# Reading a nanobody interface with peptide-methionine (R)-S-oxide reductase

The starting design was a nanobody that sat with CDR2 against a helix of its target, peptide-methionine (R)-S-oxide reductase, and CDR3 across nearby loops and strands.

Target: MKTLSEFEKYVLLEKGTEAPFSGEYNDFFEDGIYVCKMCEMPLFTSDSKFSGHCGWPSFDSSIENNVKEVLDRDGVRTEIICNHCNSHLGHVFRGEGFTAKNTRHCVNSVSLIFIPKESVK

Starting binder: EVQLVESGGGLVQPGRSLTLSCAASGFTVSDYDMGWYRQAPGKQRELVAAILGKYILYADSVKGRFTISRDNAKNSIYLQMNSLRPEDTALYYCARWVMGRGDDDFVWGQGTQVTVSS

The predicted pose of the binder on its target:
Amino acid sequence: MKTLSEFEKYVLLEKGTEAPFSGEYNDFFEDGIYVCKMCEMPLFTSDSKFSGHCGWPSFDSSIENNVKEVLDRDGVRTEIICNHCNSHLGHVFRGEGFTAKNTRHCVNSVSLIFIPKESVK
Amino acid sequence: EVQLVESGGGLVQPGRSLTLSCAASGFTVSDYDMGWYRQAPGKQRELVAAILGKYILYADSVKGRFTISRDNAKNSIYLQMNSLRPEDTALYYCARWVMGRGDDDFVWGQGTQVTVSS
Repeated sequence: MKTLSEFEKYVLLEKGTEAPFSGEYNDFFEDGIYVCKMCEMPLFTSDSKFSGHCGWPSFDSSIENNVKEVLDRDGVRTEIICNHCNSHLGHVFRGEGFTAKNTRHCVNSVSLIFIPKESVK
Repeated sequence: EVQLVESGGGLVQPGRSLTLSCAASGFTVSDYDMGWYRQAPGKQRELVAAILGKYILYADSVKGRFTISRDNAKNSIYLQMNSLRPEDTALYYCARWVMGRGDDDFVWGQGTQVTVSS
């Protein structure tokens, strides 16, 4: 996926935020992995996805070192970006207590592509 | 105190128009992403239109019929609804949001009812 729509460019390149409760993966809990919309780097697994009831997809951990944290331009929040292509993903928050990992990667659905798991377990 | 107050709803015939207003207090509308959501009986709330920085987004079901706008001087956003259909019948909410900045991630108004019926 190398060609982005204008809205996808707004989110991934201009660091915009999709409207809450509107994203494809907000209420989505299927088995598989989430890859970067821009470069297809694996970013999150379905096992780390949880409902924070905040209106955006939430993950309590990322795959390896594939998600990078940088200070947001607002000087307060921590932005998360794809470590391969630097596309904007959203923000990470800690100390909220939603899961035992105490970490919430709050991610725009438009920054992700879901790859279903085909295995039976 | 942060508040959003919707107004302008009502009962209208199909094909007619309404303008919804959302007056904001406790914050400046130009500093936040804002939009309109609607909820029909038995359905989940769905996005209708949003102002996201310089970008404006519409649900496919309302494109070409609805127009969102902002008036910074009145600290308000609006939804102009043209060519109304029975399927547009819903409780319409104004909303403001920031992804996770220690404020409420999402603030709603009380809503204004739009009913499109013969």

Numbering is sequential along each chain, with no antibody scheme. Every structure and binding outcome here came from computation rather than experiment.

Binder Leu52 and Tyr55 rested on target Phe7 and Tyr10, while binder Lys54 formed a salt bridge with target Glu14. Binder Tyr37, Leu47, Trp97 and Phe106 covered the target loop from Ala19 to Ser22. Binder Met99 lay among target Thr17, Trp56, Gly90, His91 and Cys106, its backbone hydrogen-bonded to target Arg77. Each candidate was compared with its parent, the best design up to then.

## Around binder positions 97 and 99

Given valine in place of Trp97 and glutamine in place of Met99, the binder was predicted to bind worse. Val97 no longer reached target Ala19. Gln99 hydrogen-bonded to target His91 and Asn108 but gave up packing against Gly90 and His91, so the bonds may not have repaid the cost of burying an amide.

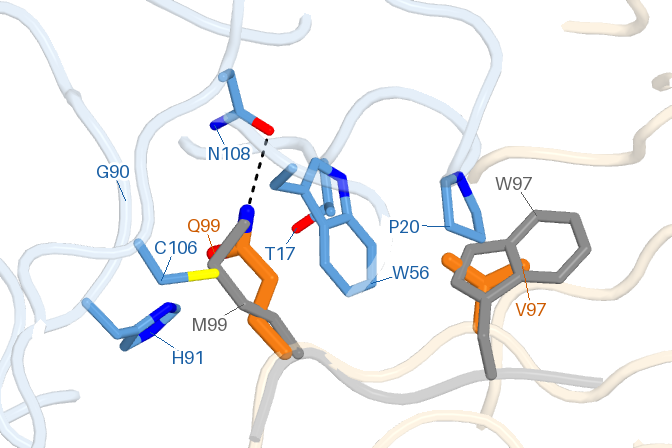
Gln99 and Val97 near target Pro20, Trp56 and His91, with old side chains gray, new ones orange and target residues blue. The close-ups each come from a single predicted structure, whose polar contacts are dashed; only those that persist from model to model count as bonds in the text.

With tryptophan in place of Met99 and tyrosine in place of Gly100, predicted affinity fell sharply. No reliable pose emerged. Met99 had been closely surrounded and Gly100 had skimmed target Phe93 and Arg104, so the rings may have lacked room.

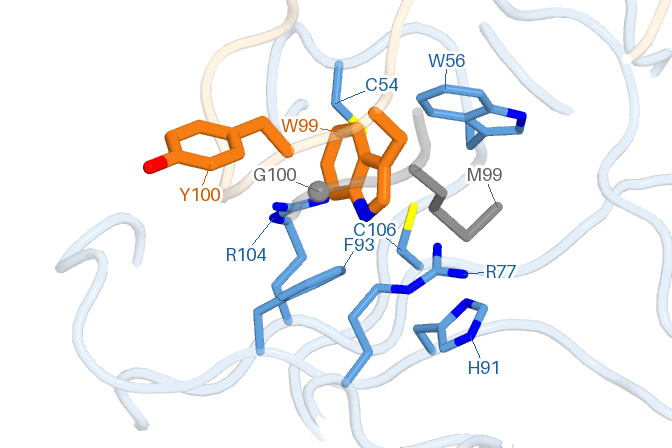
Trp99 and Tyr100 substitutions with target Trp56, Phe93 and Arg104.

Modelled binding with tyrosine in place of Asp33, serine in place of Leu52 and tyrosine in place of Met99 deteriorated greatly. The binder could not be placed with confidence. Lost helix packing and crowding at position 99 were both plausible causes.

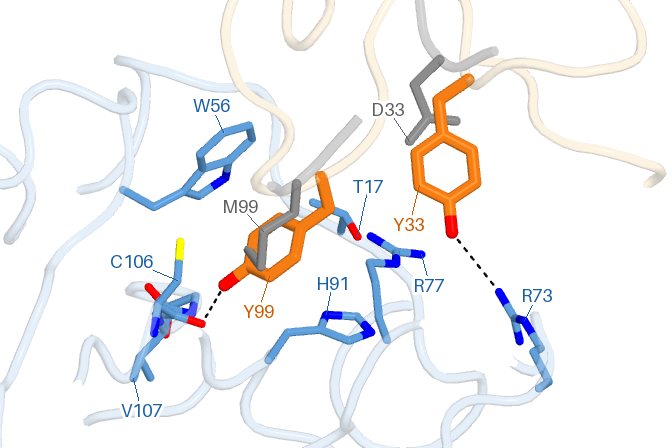
Tyr99 and Tyr33 substitutions with target Thr17, Trp56 and Arg77.

The candidate with isoleucine in place of Trp97 and threonine in place of Val98 was predicted to perform worse than the parent. Like valine, Ile97 missed target Ala19, suggesting that beta-branched side chains fitted poorly here. Position 98 stayed peripheral, while binder Leu52 shifted its packing from target Tyr10 toward Glu18 and Ala19.

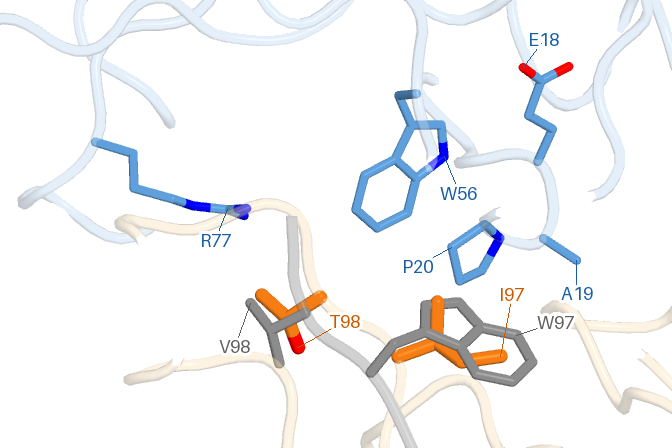
Ile97 and Thr98 substitutions with target Ala19, Pro20 and Trp56.

Given isoleucine in place of Trp97 and proline in place of Met99, the binder was expected to bind far worse, and no dependable pose was found. Ile97 had accompanied a smaller loss in the previous candidate, which pointed toward proline, with its short reach and constrained backbone.

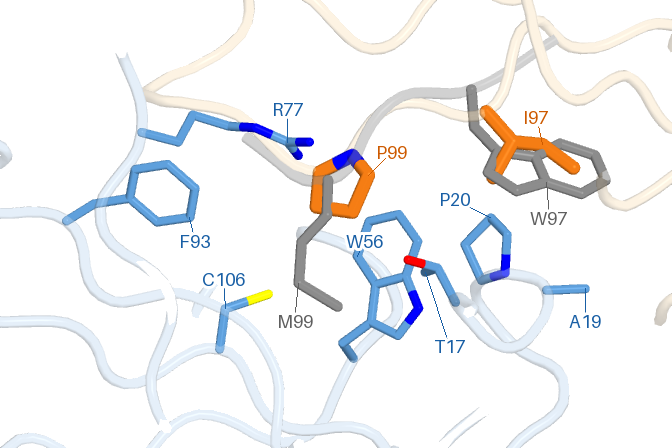
Pro99 and Ile97 substitutions with target Pro20, Trp56 and Arg77.

## CDR2 and the target helix

With tyrosine in place of Leu52 and phenylalanine in place of Trp97, predicted affinity rose. Tyr52 kept target Phe7 and Tyr10, reached Glu18, and traded a backbone hydrogen bond to Tyr10 for a bond to the Ala19 backbone. Phe97 held target Ala19 and Pro20 while exchanging Trp56 for Thr17. Binder Asp33 also gained hydrogen bonds to target Tyr10 and Thr17. Either substitution could have helped, and both were carried forward.

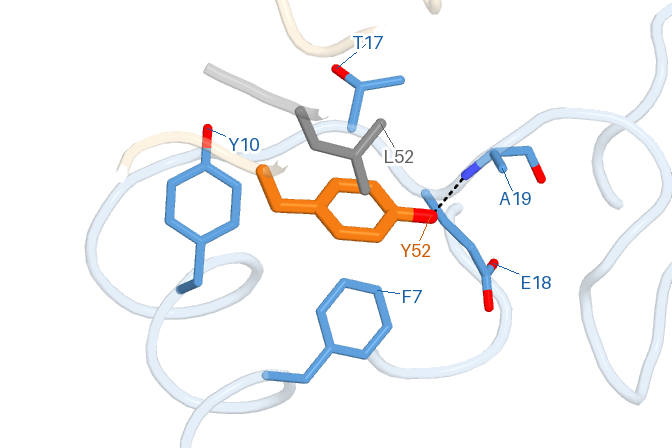
The Tyr52 substitution with target Phe7, Tyr10, Glu18 and Ala19.

Computed binding with valine in place of Tyr52, arginine in place of Lys54 and phenylalanine in place of Tyr55 improved. Val52 touched target Tyr10 and Ala19, and Arg54 preserved the bridge to target Glu14. Phe55 lost a hydrogen bond to target Glu6 but added packing against Phe7. The Tyr52 and Asp33 hydrogen bonds also disappeared, suggesting that nonpolar fit mattered more here. This candidate became the parent.

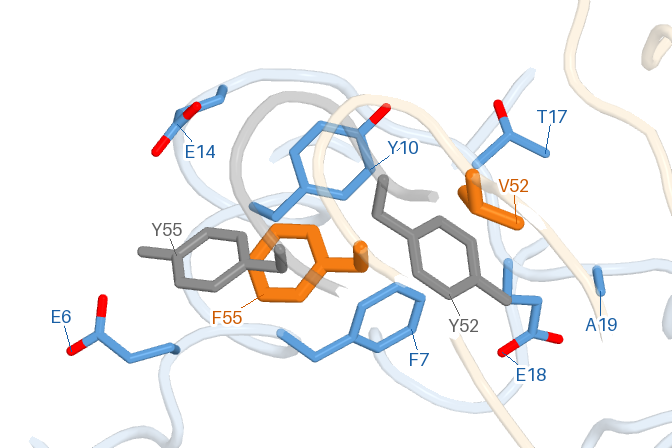
Val52 and Phe55 substitutions with target Glu6, Phe7 and Tyr10.

## Across the CDR3 and CDR2 contacts

The candidate with proline in place of Gly53 and isoleucine in place of Arg101 performed far worse than the parent in the prediction. Ile101 lay against target Phe93 and Glu96 but lacked arginine's hydrogen bond to the Arg94 backbone. Pro53, like glycine, only grazed target Tyr10, though it may have strained CDR2.

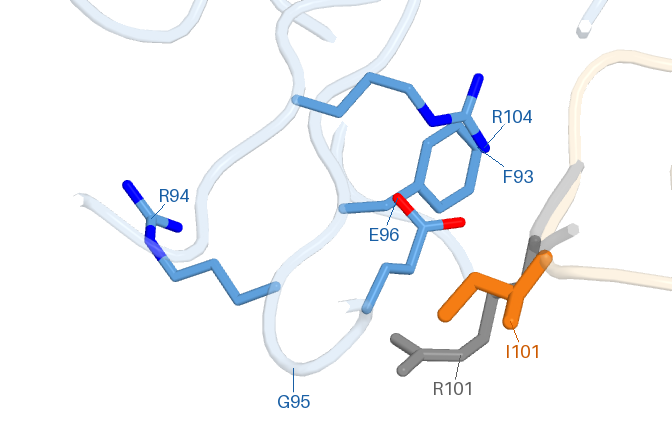
The Ile101 substitution with target Phe93, Arg94 and Glu96.

Given tyrosine in place of Phe97 and lysine in place of Met99, the binder was predicted to bind far worse. Tyr97 kept the same partners. Lys99 gained target Phe93 and a hydrogen bond to Asn108 but lost Gly90 and His91. Burying a charge in methionine's place was probably costly.

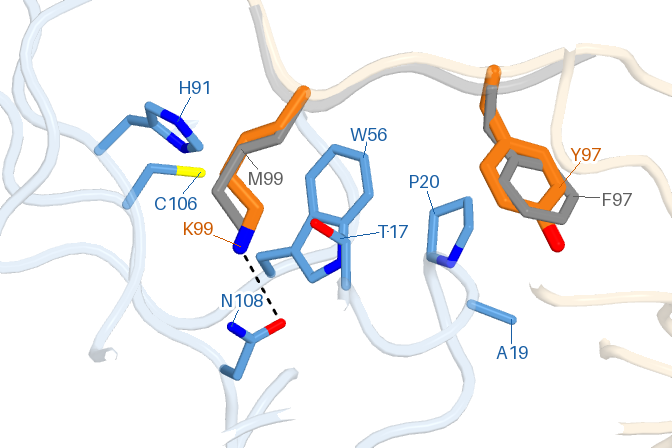
Lys99 and Tyr97 substitutions with target Pro20, Trp56 and Asn108.

With serine in place of Val52 and tyrosine in place of Phe55, expected affinity moved downward. Tyr55 covered the same helix residues, whereas Ser52 only brushed target Tyr10 and Ala19. Losing valine's nonpolar surface seemed the likelier cause.

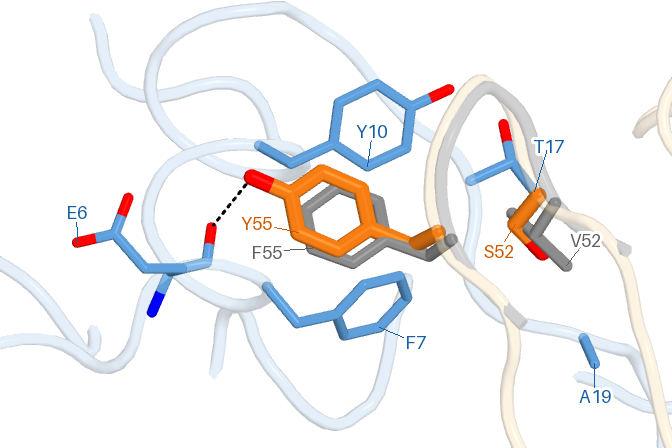
Tyr55 and Ser52 substitutions with target Phe7, Tyr10 and Ala19.

Predicted binding with valine in place of Phe55, methionine in place of Leu57 and tyrosine in place of Met99 deteriorated sharply. Tyr99 retained only target Thr17 and Trp56, losing even the backbone bond to Arg77, as though the ring could not settle in. Val55 lost target Glu6, while Met57 added target Ala19.

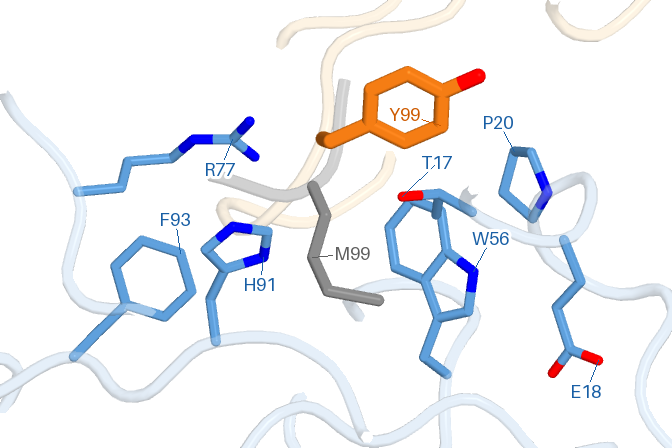
The Tyr99 substitution with target Thr17, Trp56 and Arg77.

The candidate with glutamate in place of Asp33, arginine in place of Gly100 and serine in place of Arg101 was computed to perform far worse than the parent. Glu33 gained a hydrogen bond to target Tyr10, and Arg100 kept the backbone bond to target Arg104. Ser101 bonded to target Glu96 instead of the Arg94 backbone. That exchange, or positive charge beside target Arg104, may have hurt, but the contacts did not clearly explain so large a drop.

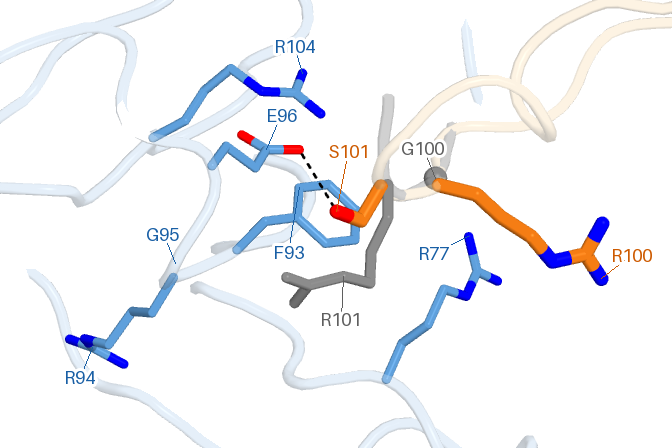
Ser101 and Arg100 substitutions with target Arg94, Glu96 and Arg104.

Given glutamate in place of Gly100, methionine in place of Gly102 and tyrosine in place of Phe106, the binder was expected to bind about as well as before. Backbone bonds from positions 100 and 102 to target Arg104 and Glu96 survived, perhaps explaining the tolerance. Met102 added target Cys54, and Tyr106 traded packing against target Pro20 and Trp56 for a backbone bond with His53. The parent was retained.

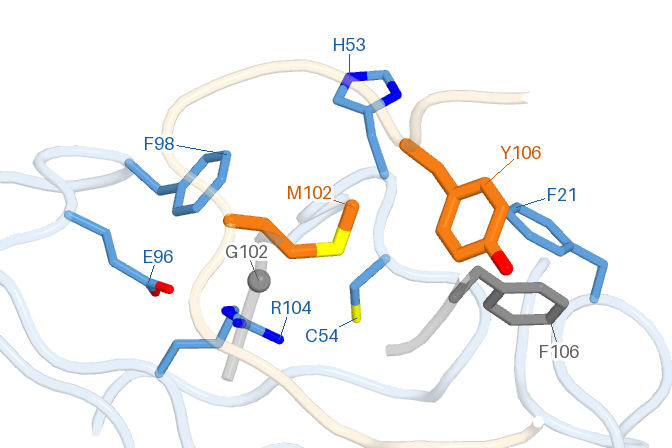
Tyr106 and Met102 substitutions with target Phe21, His53 and Cys54, the old binder overlaid on the new pose.

With leucine in place of Val52 and proline in place of Met99, modelled affinity dropped steeply. Leu52 touched target Phe7 instead of Tyr10. Pro99 stayed against target Thr17 and Trp56 but lost Gly90, His91 and Cys106, consistent with a side chain too short for the site.

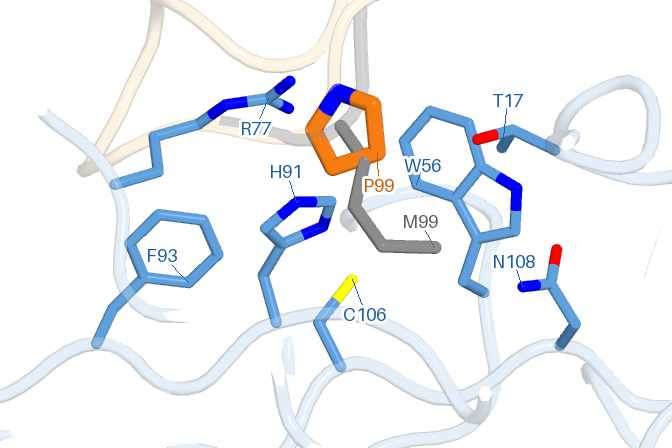
The Pro99 substitution with target Trp56, His91 and Cys106.

Predicted binding with threonine in place of Met99 and leucine in place of Arg101 deteriorated greatly. Thr99 scarcely reached target Thr17, Leu101 only skimmed target Phe93, and the hydrogen bonds to target Arg77, Arg94 and Arg104 disappeared. This stretch of CDR3 seemed to have lost its anchors.

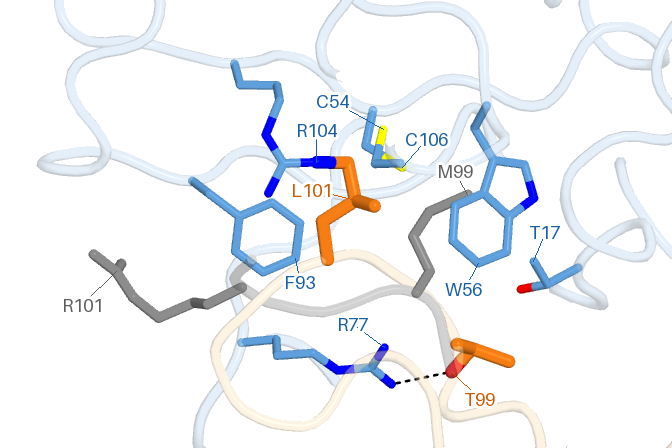
Thr99 and Leu101 substitutions with target Thr17, Phe93 and Arg104.

## The target's Pro20 loop and the helix

The candidate with leucine in place of Phe97 and valine in place of Phe106 was predicted to outperform the parent. Leu97 retained target Ala19 and Pro20, while Val106 kept target Pro20 and Trp56 but released Phe21. Binder Arg101 added packing against target Glu96. Smaller side chains may have let CDR3 seat more comfortably, although the contacts changed little. Both substitutions were carried forward.

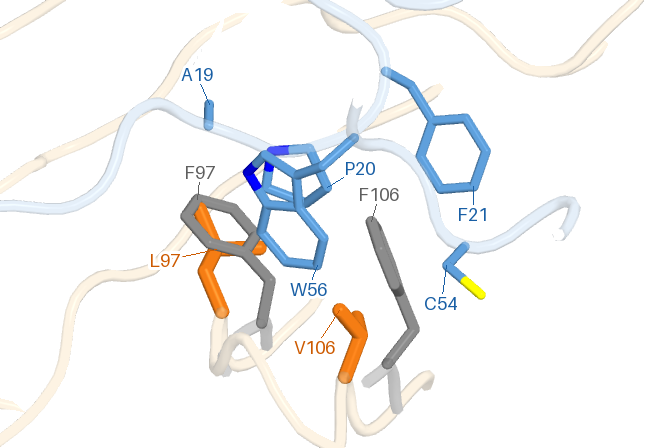
Val106 and Leu97 substitutions with target Ala19, Pro20 and Trp56.

Given leucine in place of Arg54 and isoleucine in place of Phe55, the binder was expected to bind far worse. Its placement was uncertain, but leucine could not have formed the salt bridge to target Glu14, and isoleucine lacked the ring that had covered target Glu6, Phe7 and Tyr10.

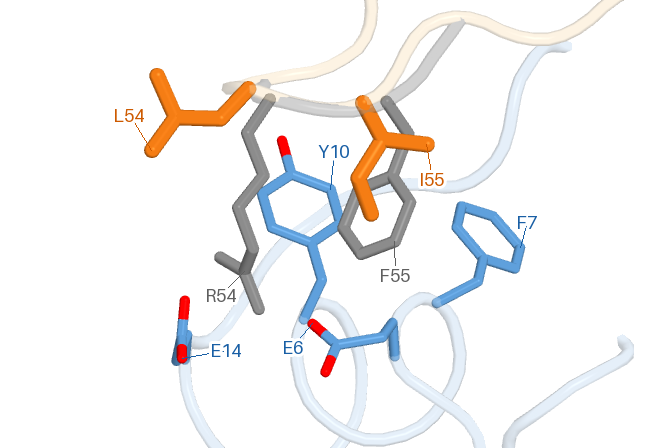
Ile55 and Leu54 substitutions with target Phe7, Tyr10 and Glu14.

With asparagine in place of Arg54, isoleucine in place of Phe55 and alanine in place of Met99, predicted affinity fell sharply. Again there was no trustworthy pose. The charge, the ring and most of the methionine side chain went together, so their effects could not be separated.

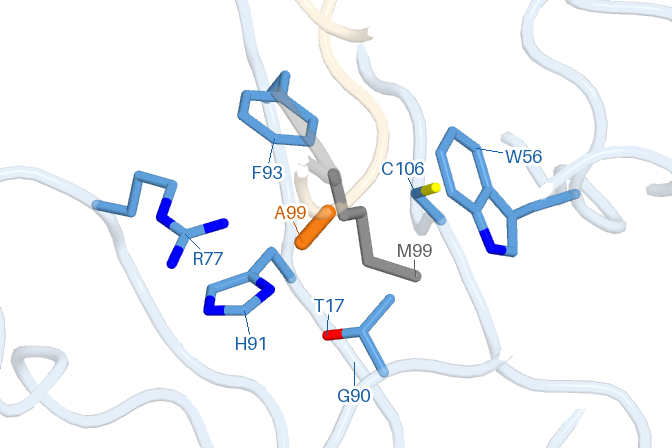
The Ala99 substitution with target Trp56, His91 and Cys106.

## The whole interface

The best design carried Val52, Arg54, Phe55, Leu97 and Val106. It had a confidently modelled interface and was predicted to bind far better than the start.

Final binder: EVQLVESGGGLVQPGRSLTLSCAASGFTVSDYDMGWYRQAPGKQRELVAAIVGRFILYADSVKGRFTISRDNAKNSIYLQMNSLRPEDTALYYCARLVMGRGDDDVVWGQGTQVTVSS

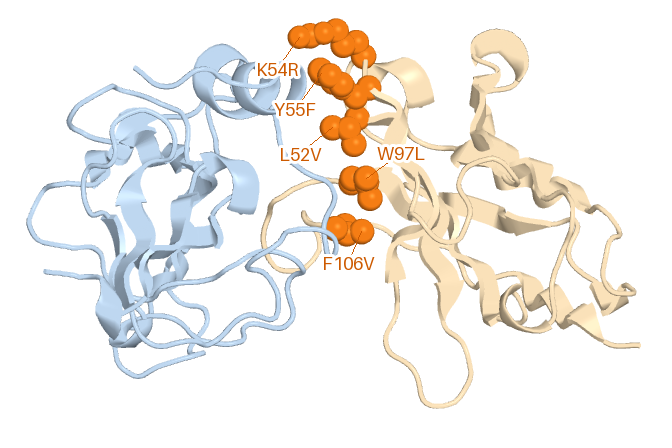
The final complex, with the target pale blue, the binder pale orange and side chains differing from the start as orange spheres.

In CDR3, the predictions favored methionine at 99, probably because its long, flexible, uncharged side chain reached target Trp56, His91 and Cys106 together. They also favored arginine at 101, bonded to the target Arg94 backbone, and moderately sized nonpolar residues at 97 and 106 around target Pro20, beside the binder's framework Tyr37 and Leu47. Against the helix, they favored a compact nonpolar residue at 52, a positive charge at 54 facing target Glu14, and phenylalanine at 55.

The predictions argued against every tested replacement of Met99 or Arg101, as well as serine at 52, neutral residues at 54, and beta-branched residues at 55 or 97. Because substitutions always came in groups, each of these preferences remained an inference.